Antibody Fv design against an aminopeptidase P family protein

The target is an aminopeptidase P family protein, possibly a single domain of it. Its site combines an arginine-rich helix, the N-terminal loop and neighbouring segments.

Target sequence: MTAINLDRVARSKRQINRALAAAGLAVEIQNNRDGYSYFTGLGGSLHGHQIGDSVYVCYLSSYTVGEWVAAAQIAIGEGVRL

Starting Fv: VH: EVQLQQSGPELVKPGASVKISCKASGYDFISSIMNWVKQSPEKSLEWIGEMLPDLNIITYNQNFKAKATLTVDQSSSTAYMQLKSLTSEDSAVYYCAREDISDDYDSLDALDVWGTGTTVTVSS VL: DIQMTQSPASLSASVGATVTITCRTSENTNYPLAWYQQRQGKSPQLLVYANSKLADGVPSRFSGSGSGTQYSLKINSLQSEDVARYYCQHLDHDVLTFGGGTQLEIK

Here is the predicted structure of the unmutated complex.
């Protein structure tokens, strides 16, 4: 398979979530138009729970897809938010 | 002005393969997600999978992963779906359909333009 | 997995009536729902996206509503041209799922 183009500017949650799945990360992005995004767990006991800290950028397009993947990896290292 | 023109009807024998084309025009091909949908009388509409040309990511519905292969040719703005090992269960109308992702805000999460449809008939 | 139930499977109503088609999800997903119209022999066309936003060119007699687990498409002042099959569609994380469809007829 050809390489995934992670240096593209992010355009939608679906695009980001597909890249997260391709990277083997069991989270999905949630976006609130009020200037932040966050990740929630997929499946298991973490399903729907926020993982890590919120990311405070105005638009999905403020980051590349690869930067969102990196943000998700950081969030996973931080663990479940209460 | 946005159009998705699909290849014509196919009549094929069991065990054969077909390759359906979907030529996009009127928009920037990489600013959308190309989806494929099966319409059959008994199962209505079923999502087959999607191709994100911008990221070069393909995602399949698990039920179609062994049946369908999605590709694109960006230079001609054409999406392709190959169906292999055809049986009578594969007789259906197949659509390409796009989701526009050129907006900086929320995605549509919907298929805003549908192709013309390709009828595949697998003879018994 | 999220299951989607569309009802009724068919309905018949007079011109000028108000009809409602319902789509239910098995759990609250917070993902938006879309509605499509497919006239006989034609490709589906988007009617409603993001639960309630009308696609371009869709008459205002169509409206979408709902949240959580229950969503509705309402057609006020039913017209003969509204004879079609209607589908809801939901995105469940990484899978697009369609409702079973509703056939609308004029009686």
């Amino acid at each position: 398979m050809t390489a995934i183009n992670l240096d593209r500017v992010a355009r939608s949650k679906r695009q980001i979530n597909r890249a997260l799945a391709a990277a083997g990360l069991a989270v999905e992005i949630q976006n609130n138009r009020d200037g932040y995004s966050y990740f929630t767990g997929l499946g298991g006991s973490l399903h729907g729970h926020q993982i890590g800290d919120s990311v405070y950028v105005c638009y999905l397009s403020s980051y590349t897809v690869g930067e969102w993947v990196a943000a998700a990896q950081i969030a996973i290292g931080e663990g479940v938010r209460l | 002005e946005v159009q998705l023109q699909q290849s014509g009807p196919e009549l094929v024998k069991p065990g054969a393969s077909v390759k359906i084309s979907c030529k996009a025009s009127g928009y920037d091909f990489i600013s959308s997600i190309m989806n494929w949908v099966k319409q059959s009388p008994e199962k209505s509409l079923e999502w087959i999978g999607e191709m994100l040309p911008d990221l070069n990511i393909i995602t399949y519905n698990q039920n179609f992963k062994a049946k369908a292969t999605l590709t694109v040719d960006q230079s001609s703005s054409t999406a392709y779906m190959q169906l292999k090992s055809l049986t009578s269960e594969d007789s259906a109308v197949y659509y390409c359909a796009r989701e526009d992702i050129s907006d900086d805000y929320d995605s549509l999460d919907a298929l805003d333009v549908w192709g013309t449809g390709t009828t595949v008939t697998v003879s018994s | 997995d999220i299951q989607m139930t569309q009802s009724p499977a068919s309905l018949s109503a007079s011109v000028g009536a108000t009809v409602t088609i319902t789509c239910r999800t098995s759990e609250n997903t917070n993902y938006p729902l879309a509605w499509y119209q497919q006239r006989q022999g034609k490709s589906p066309q988007l009617l409603v996206y993001a639960n309630s936003k009308l696609a371009d060119g869709v008459p205002s007699r169509f409206s979408g509503s709902g949240s959580g687990t229950q969503y509705s498409l309402k057609i006020n002042s039913l017209q003969s041209e509204d004879v079609a099959r209607y589908y809801c569609q939901h995105l469940d994380h990484d899978v697009l799922t369609f409702g079973g469809g509703t056939q609308l007829e004029i009686k």

Binder residues are marked HC (heavy chain) or LC (light chain), numbered sequentially along each chain; unmarked residues are the target's. Each variant is made from, and compared with, the best design so far, called the template. All structures and outcomes here come from computer prediction, and none from an assay.

Variant 1. HC Asn56Leu in CDR-H2 with HC Ile101Trp in CDR-H3 is less likely to bind, by the model. In the template, HC Asn56 hydrogen-bonds to the Ala3 backbone and HC Ile101 rests against Ser12. Leucine has no polar side-chain group and tryptophan needs more room, but the variant cannot be placed reliably, so either could be responsible.

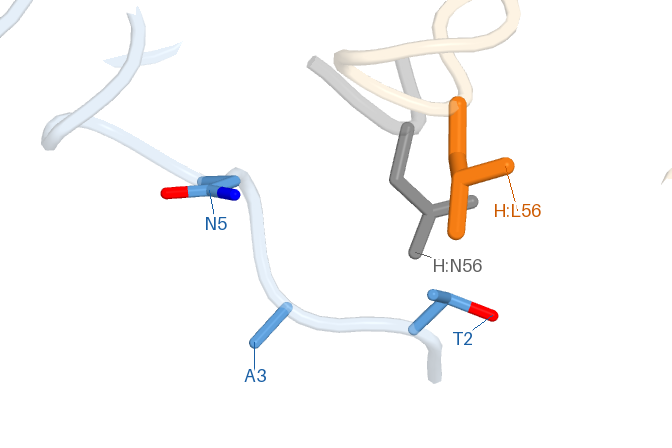
HC Asn56Leu near Thr2, Ala3 and Asn5, with the old side chain gray, the new one orange and target residues blue. Only one of the repeated predictions is pictured each time, with dashes for its possible hydrogen bonds; only those that persist from model to model count as bonds in the text.

Variant 2. LC Val95Ile in CDR-L3 leaves the predicted chance of binding about the same. Valine only grazes Arg18 and isoleucine makes no lasting contact, so the position seems peripheral. The template stays.

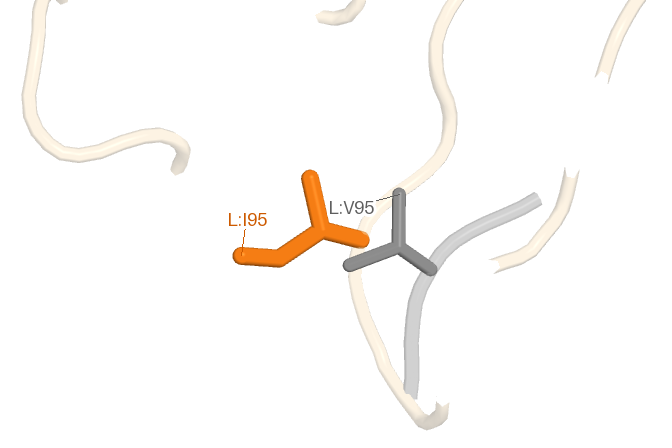
LC Val95Ile, with no target residue close enough to draw.

Variant 3. With HC Ser107Asp in CDR-H3, the model finds binding more likely. Serine hardly reaches Arg14, whereas aspartate lies against Lys13 and forms a salt bridge with it. A negative charge plausibly suits this basic helix. The variant becomes the template.

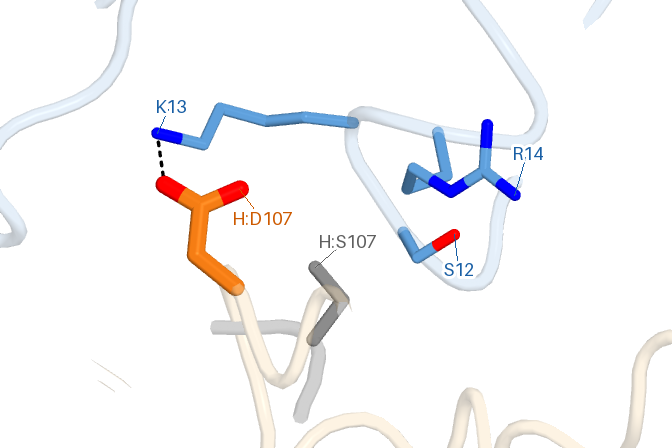
HC Ser107Asp beside Ser12, Lys13 and Arg14.

Variant 4. HC Leu52Lys plus HC Asp54Glu, both in CDR-H2, makes binding far less likely by the model. HC Leu52 packs against Gln15 and Arg18, while HC Asp54 pairs with Arg8 and Arg11. No dependable complex emerges. Lysine may be repelled by the arginines, or the longer glutamate may misplace its charge.

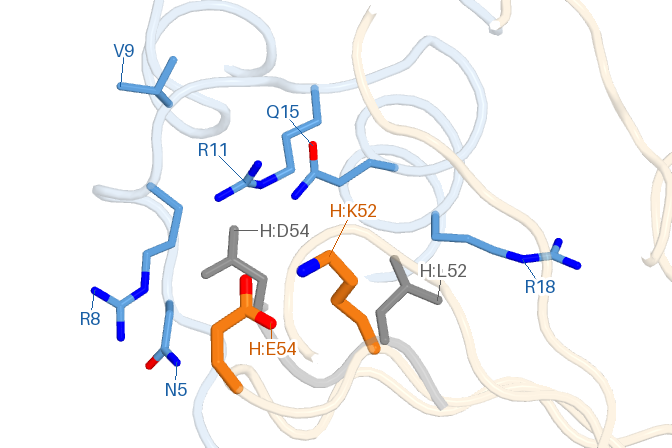
HC Asp54Glu and HC Leu52Lys laid onto the template's pose, near Arg8, Arg11, Gln15 and Arg18.

Variant 5. HC Asn56Ile is less likely to bind, by the model. Asparagine hydrogen-bonds to Thr2 and the Ala3 backbone; isoleucine merely leans on Thr2. Nearby HC Asp54 also loses its Arg11 salt bridge and its backbone hydrogen bonds to Asn5 and Arg8. Together with variant 1, this suggests that a polar side chain here steadies CDR-H2.

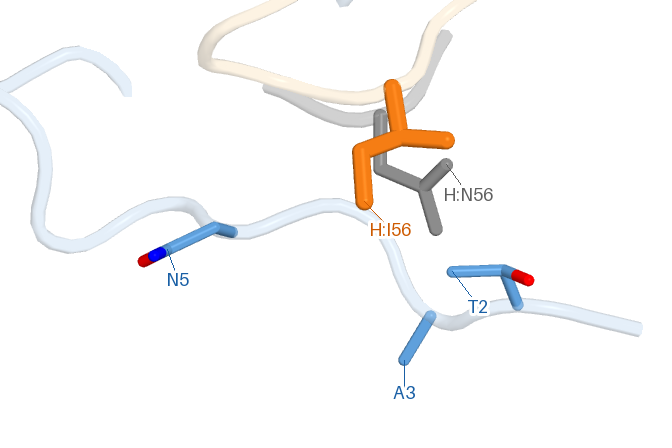
HC Asn56Ile near Thr2, Ala3 and Asn5.

Variant 6. Combining HC Leu55Ala in CDR-H2 with HC Asp106Trp in CDR-H3 lowers the modelled likelihood of binding. Leucine packs against Arg8, Gln15 and Val65 and makes a main-chain hydrogen bond with Asn5; alanine keeps none of this. Tryptophan reaches Arg33 where aspartate had no stable partner, but the pose shifts and HC Asp54 loses Asn5 and Arg11. The lost leucine packing is a plausible cause, though it is not isolated.

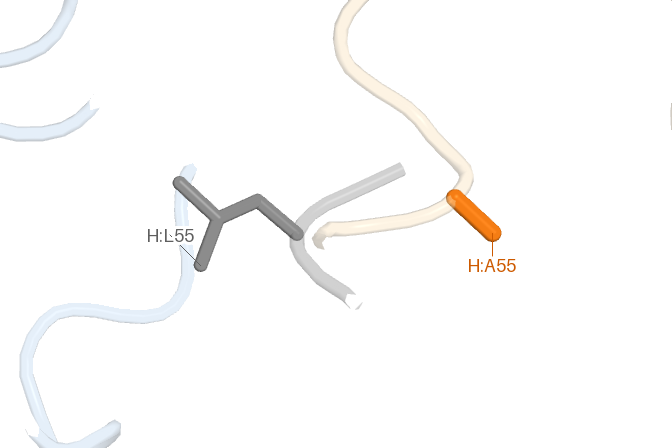
HC Leu55Ala, with the old binder laid onto the new pose and no target residue close enough to draw.

Variant 7. HC Tyr105Trp in CDR-H3 is about as likely to bind as the template, by the model. The template's tyrosine has no consistent contact, while tryptophan spreads over Asn31, Asn32, Arg33, Cys58 and Tyr59. The contacts do not explain why this added surface brings no gain. The edit is not kept.

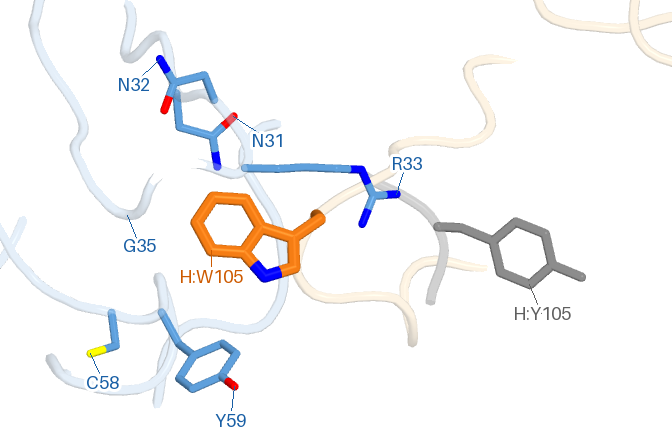
HC Tyr105Trp among Asn31, Asn32, Arg33, Cys58 and Tyr59, with the old binder laid onto the new pose.

Variant 8. For HC Leu52Arg with LC Tyr31Phe in CDR-L1, predicted binding is far less likely. Arginine replaces the leucine against Gln15 and Arg18, and phenylalanine lacks the hydroxyl that bonds to Glu28. The model settles on no clear pose. As in variant 4, a positive charge beside Arg18 is suspect, but both variants carry a second edit.

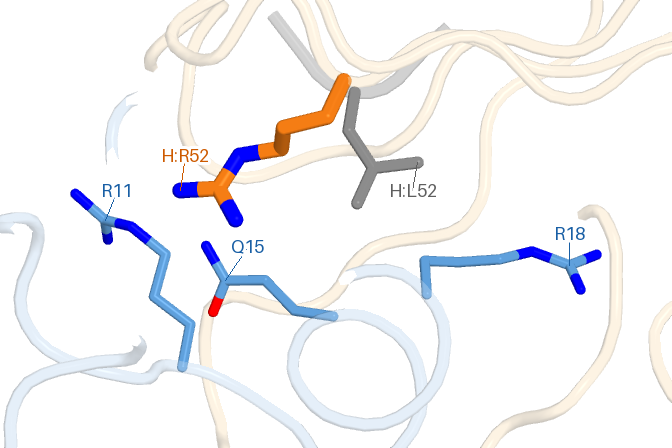
HC Leu52Arg laid onto the template's pose, near Arg11, Gln15 and Arg18.

Variant 9. HC Ile30Thr in CDR-H1 with HC Tyr105Gly is more likely to bind, by the model. Isoleucine only brushes Arg11, and threonine holds no regular contact. Glycine, replacing the unengaged tyrosine, makes a main-chain hydrogen bond with Arg11, and HC Asp107 gains one to the Lys13 backbone. Glycine's flexibility may let the loop approach the helix, although the edits are not separated. Both enter the template.

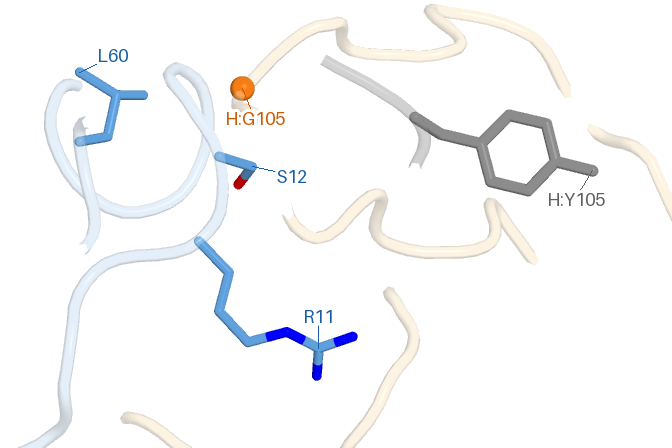
HC Tyr105Gly near Arg11, Ser12 and Leu60, with the old binder laid onto the new pose.

Variant 10. HC Ile33Phe in CDR-H1 and HC Gly105Lys together leave the design far less likely to bind in the model. Phenylalanine extends isoleucine's Arg14 contact to Gln15 and Arg18, while HC Leu52 loses Arg18. Lysine gives up the main-chain bond to Arg11 and just skims Arg33. Crowding by the ring, the added positive charge or both may be to blame.

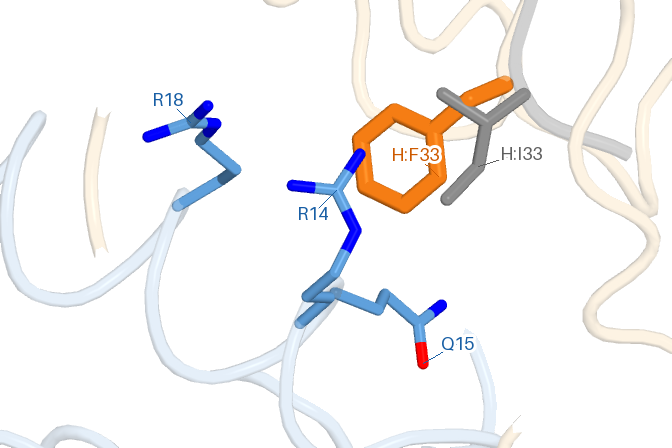
HC Ile33Phe against Arg14, Gln15 and Arg18.

Variant 11. By the model, HC Gly105Asp is less likely to bind. Aspartate finds no lasting partner, and the Arg11 main-chain bond disappears, as do the hydrogen bonds from HC Asp107 to Lys13 and HC Thr59 to Arg18. Since glycine outperforms even an acid here, backbone freedom probably matters more than charge.

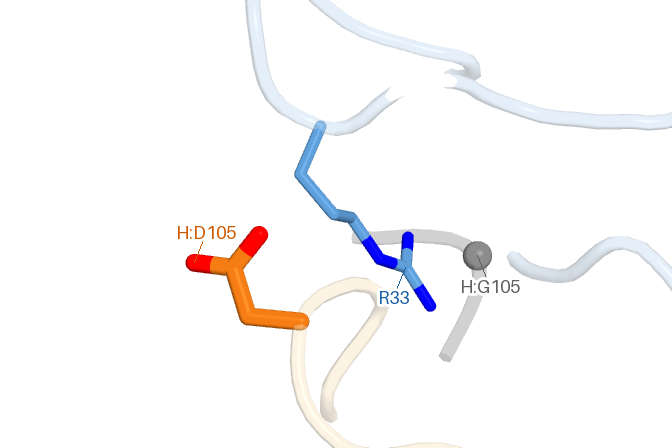
HC Gly105Asp near Arg33, with the old binder laid onto the new pose.

Variant 12. HC Ser102Glu in CDR-H3 with LC Leu91Tyr in CDR-L3 raises the predicted likelihood of binding. Tyrosine keeps leucine's packing against Arg14 and adds hydrogen bonds to Arg14 and Arg18. Glutamate, like serine, only grazes Arg11, while HC Asp104 gains a main-chain bond to that residue. The contacts point to tyrosine, but the added negative charge may also contribute. The template takes both edits.

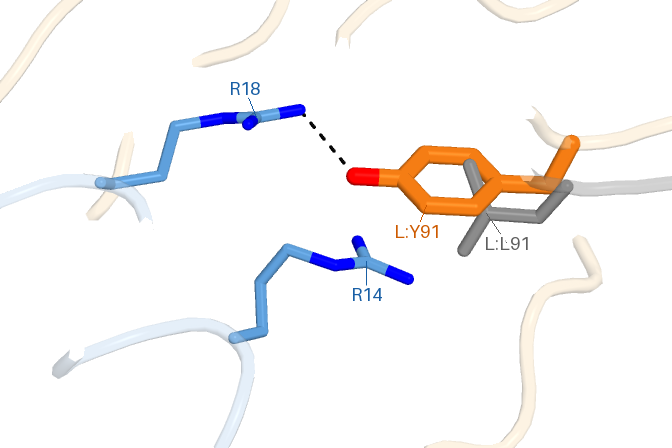
LC Leu91Tyr beside Arg14 and Arg18.

Variant 13. HC Leu55Lys with LC Tyr91Thr is far less likely to bind, by the model, and yields no trustworthy pose. Lysine puts a positive charge where leucine packs against Arg8 and Val65. Threonine is probably too short to reproduce tyrosine's bonds to Arg14 and Arg18. Either could account for the drop.

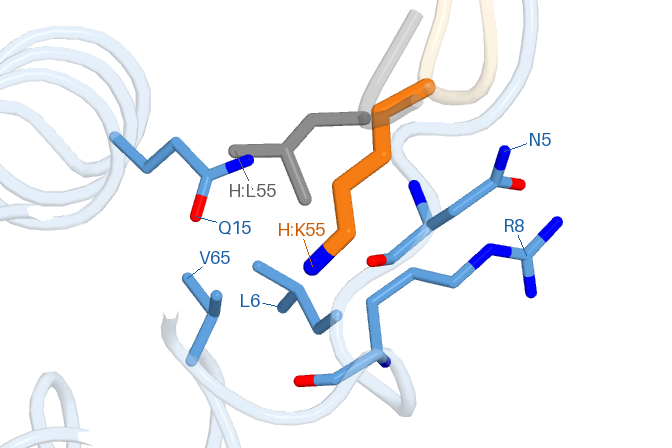
HC Leu55Lys laid onto the template's pose, near Asn5, Arg8, Gln15 and Val65.

Variant 14. Pairing HC Ile57Trp in CDR-H2 with HC Glu99Met in CDR-H3 makes modelled binding far less likely. Tryptophan keeps Ile4 and reaches Ala22 but loses isoleucine's contacts with Arg18 and Ala19, and HC Asn56 lets go of Ala3. Methionine touches Arg14 but cannot replace glutamate's salt bridge. Excess bulk and lost charge pairing are both plausible causes.

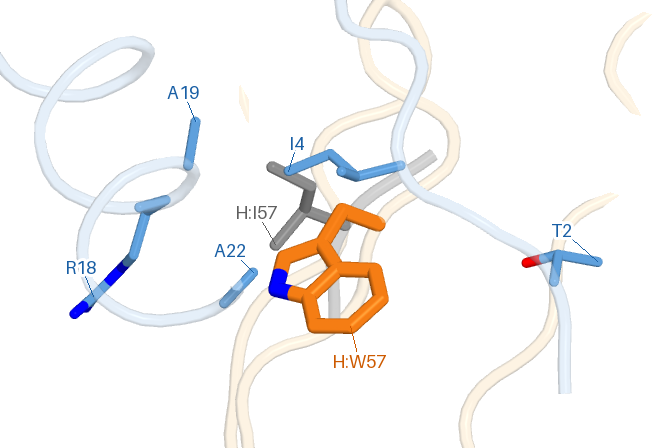
HC Ile57Trp near Ile4, Arg18, Ala19 and Ala22.

Variant 15. The model rates HC Asp107Ser with LC Tyr91Val far less likely to bind. In the template, aspartate lies against Lys13 and Arg14 and bonds to the Arg14 backbone, while tyrosine bonds to Arg14 and Arg18. No reliable complex is predicted, perhaps because two supports for Arg14 go at once.

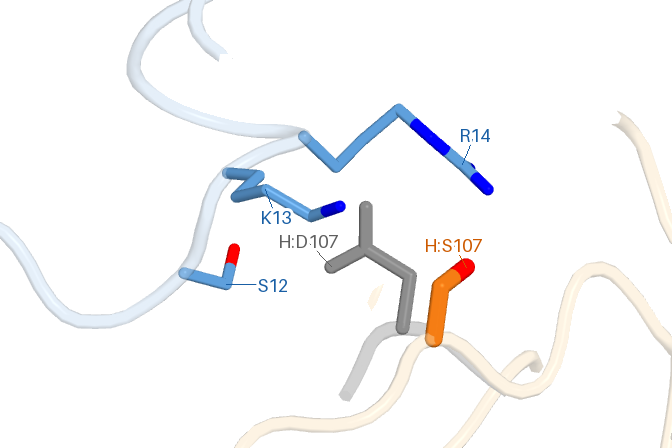
HC Asp107Ser laid onto the template's pose, near Ser12, Lys13 and Arg14.

The best design overall is variant 12, carrying HC Ile30Thr, HC Ser102Glu, HC Tyr105Gly, HC Ser107Asp and LC Leu91Tyr. By the model it is far more likely to bind than the starting Fv, though its interface is predicted with only moderate confidence.

Final Fv: VH: EVQLQQSGPELVKPGASVKISCKASGYDFTSSIMNWVKQSPEKSLEWIGEMLPDLNIITYNQNFKAKATLTVDQSSSTAYMQLKSLTSEDSAVYYCAREDIEDDGDDLDALDVWGTGTTVTVSS VL: DIQMTQSPASLSASVGATVTITCRTSENTNYPLAWYQQRQGKSPQLLVYANSKLADGVPSRFSGSGSGTQYSLKINSLQSEDVARYYCQHYDHDVLTFGGGTQLEIK

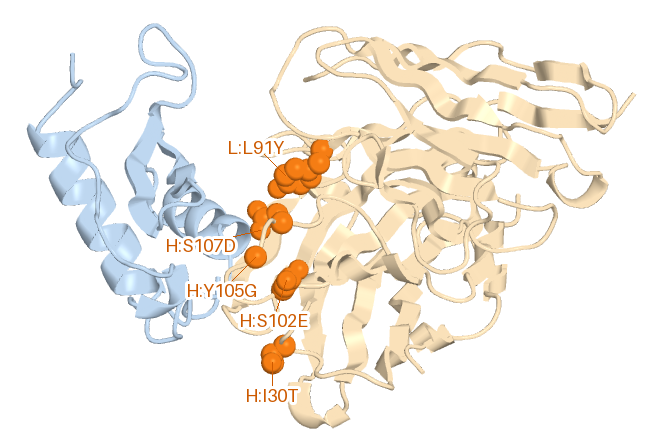
The final complex, with the target pale blue, the binder pale orange and side chains changed from the start as orange spheres.

The predictions favor acidic and hydrogen-bonding side chains around the target's basic residues. HC Glu50, HC Glu99 and HC Asp109 pair with Arg14, with HC Glu50 also reaching Arg18. HC Asp54 pairs with Arg8 and Arg11, HC Asp103 with Arg11, and HC Asp107 sits against Lys13 and Arg14. LC Tyr91 bonds to both Arg14 and Arg18. Medium-sized aliphatic residues at HC 33, 52, 55 and 57 supply the packing, HC Asn56 holds the N-terminal loop, and glycine is preferred at HC 105.

The model disfavors hydrophobic replacements for HC Asn56. On the weaker evidence of paired edits, it also disfavors new lysines or arginines facing the helix, large rings at HC 33 or 57, a neutral residue at HC 99 and short side chains at HC 55 or LC 91. Extra contact area alone does not ensure a better prediction.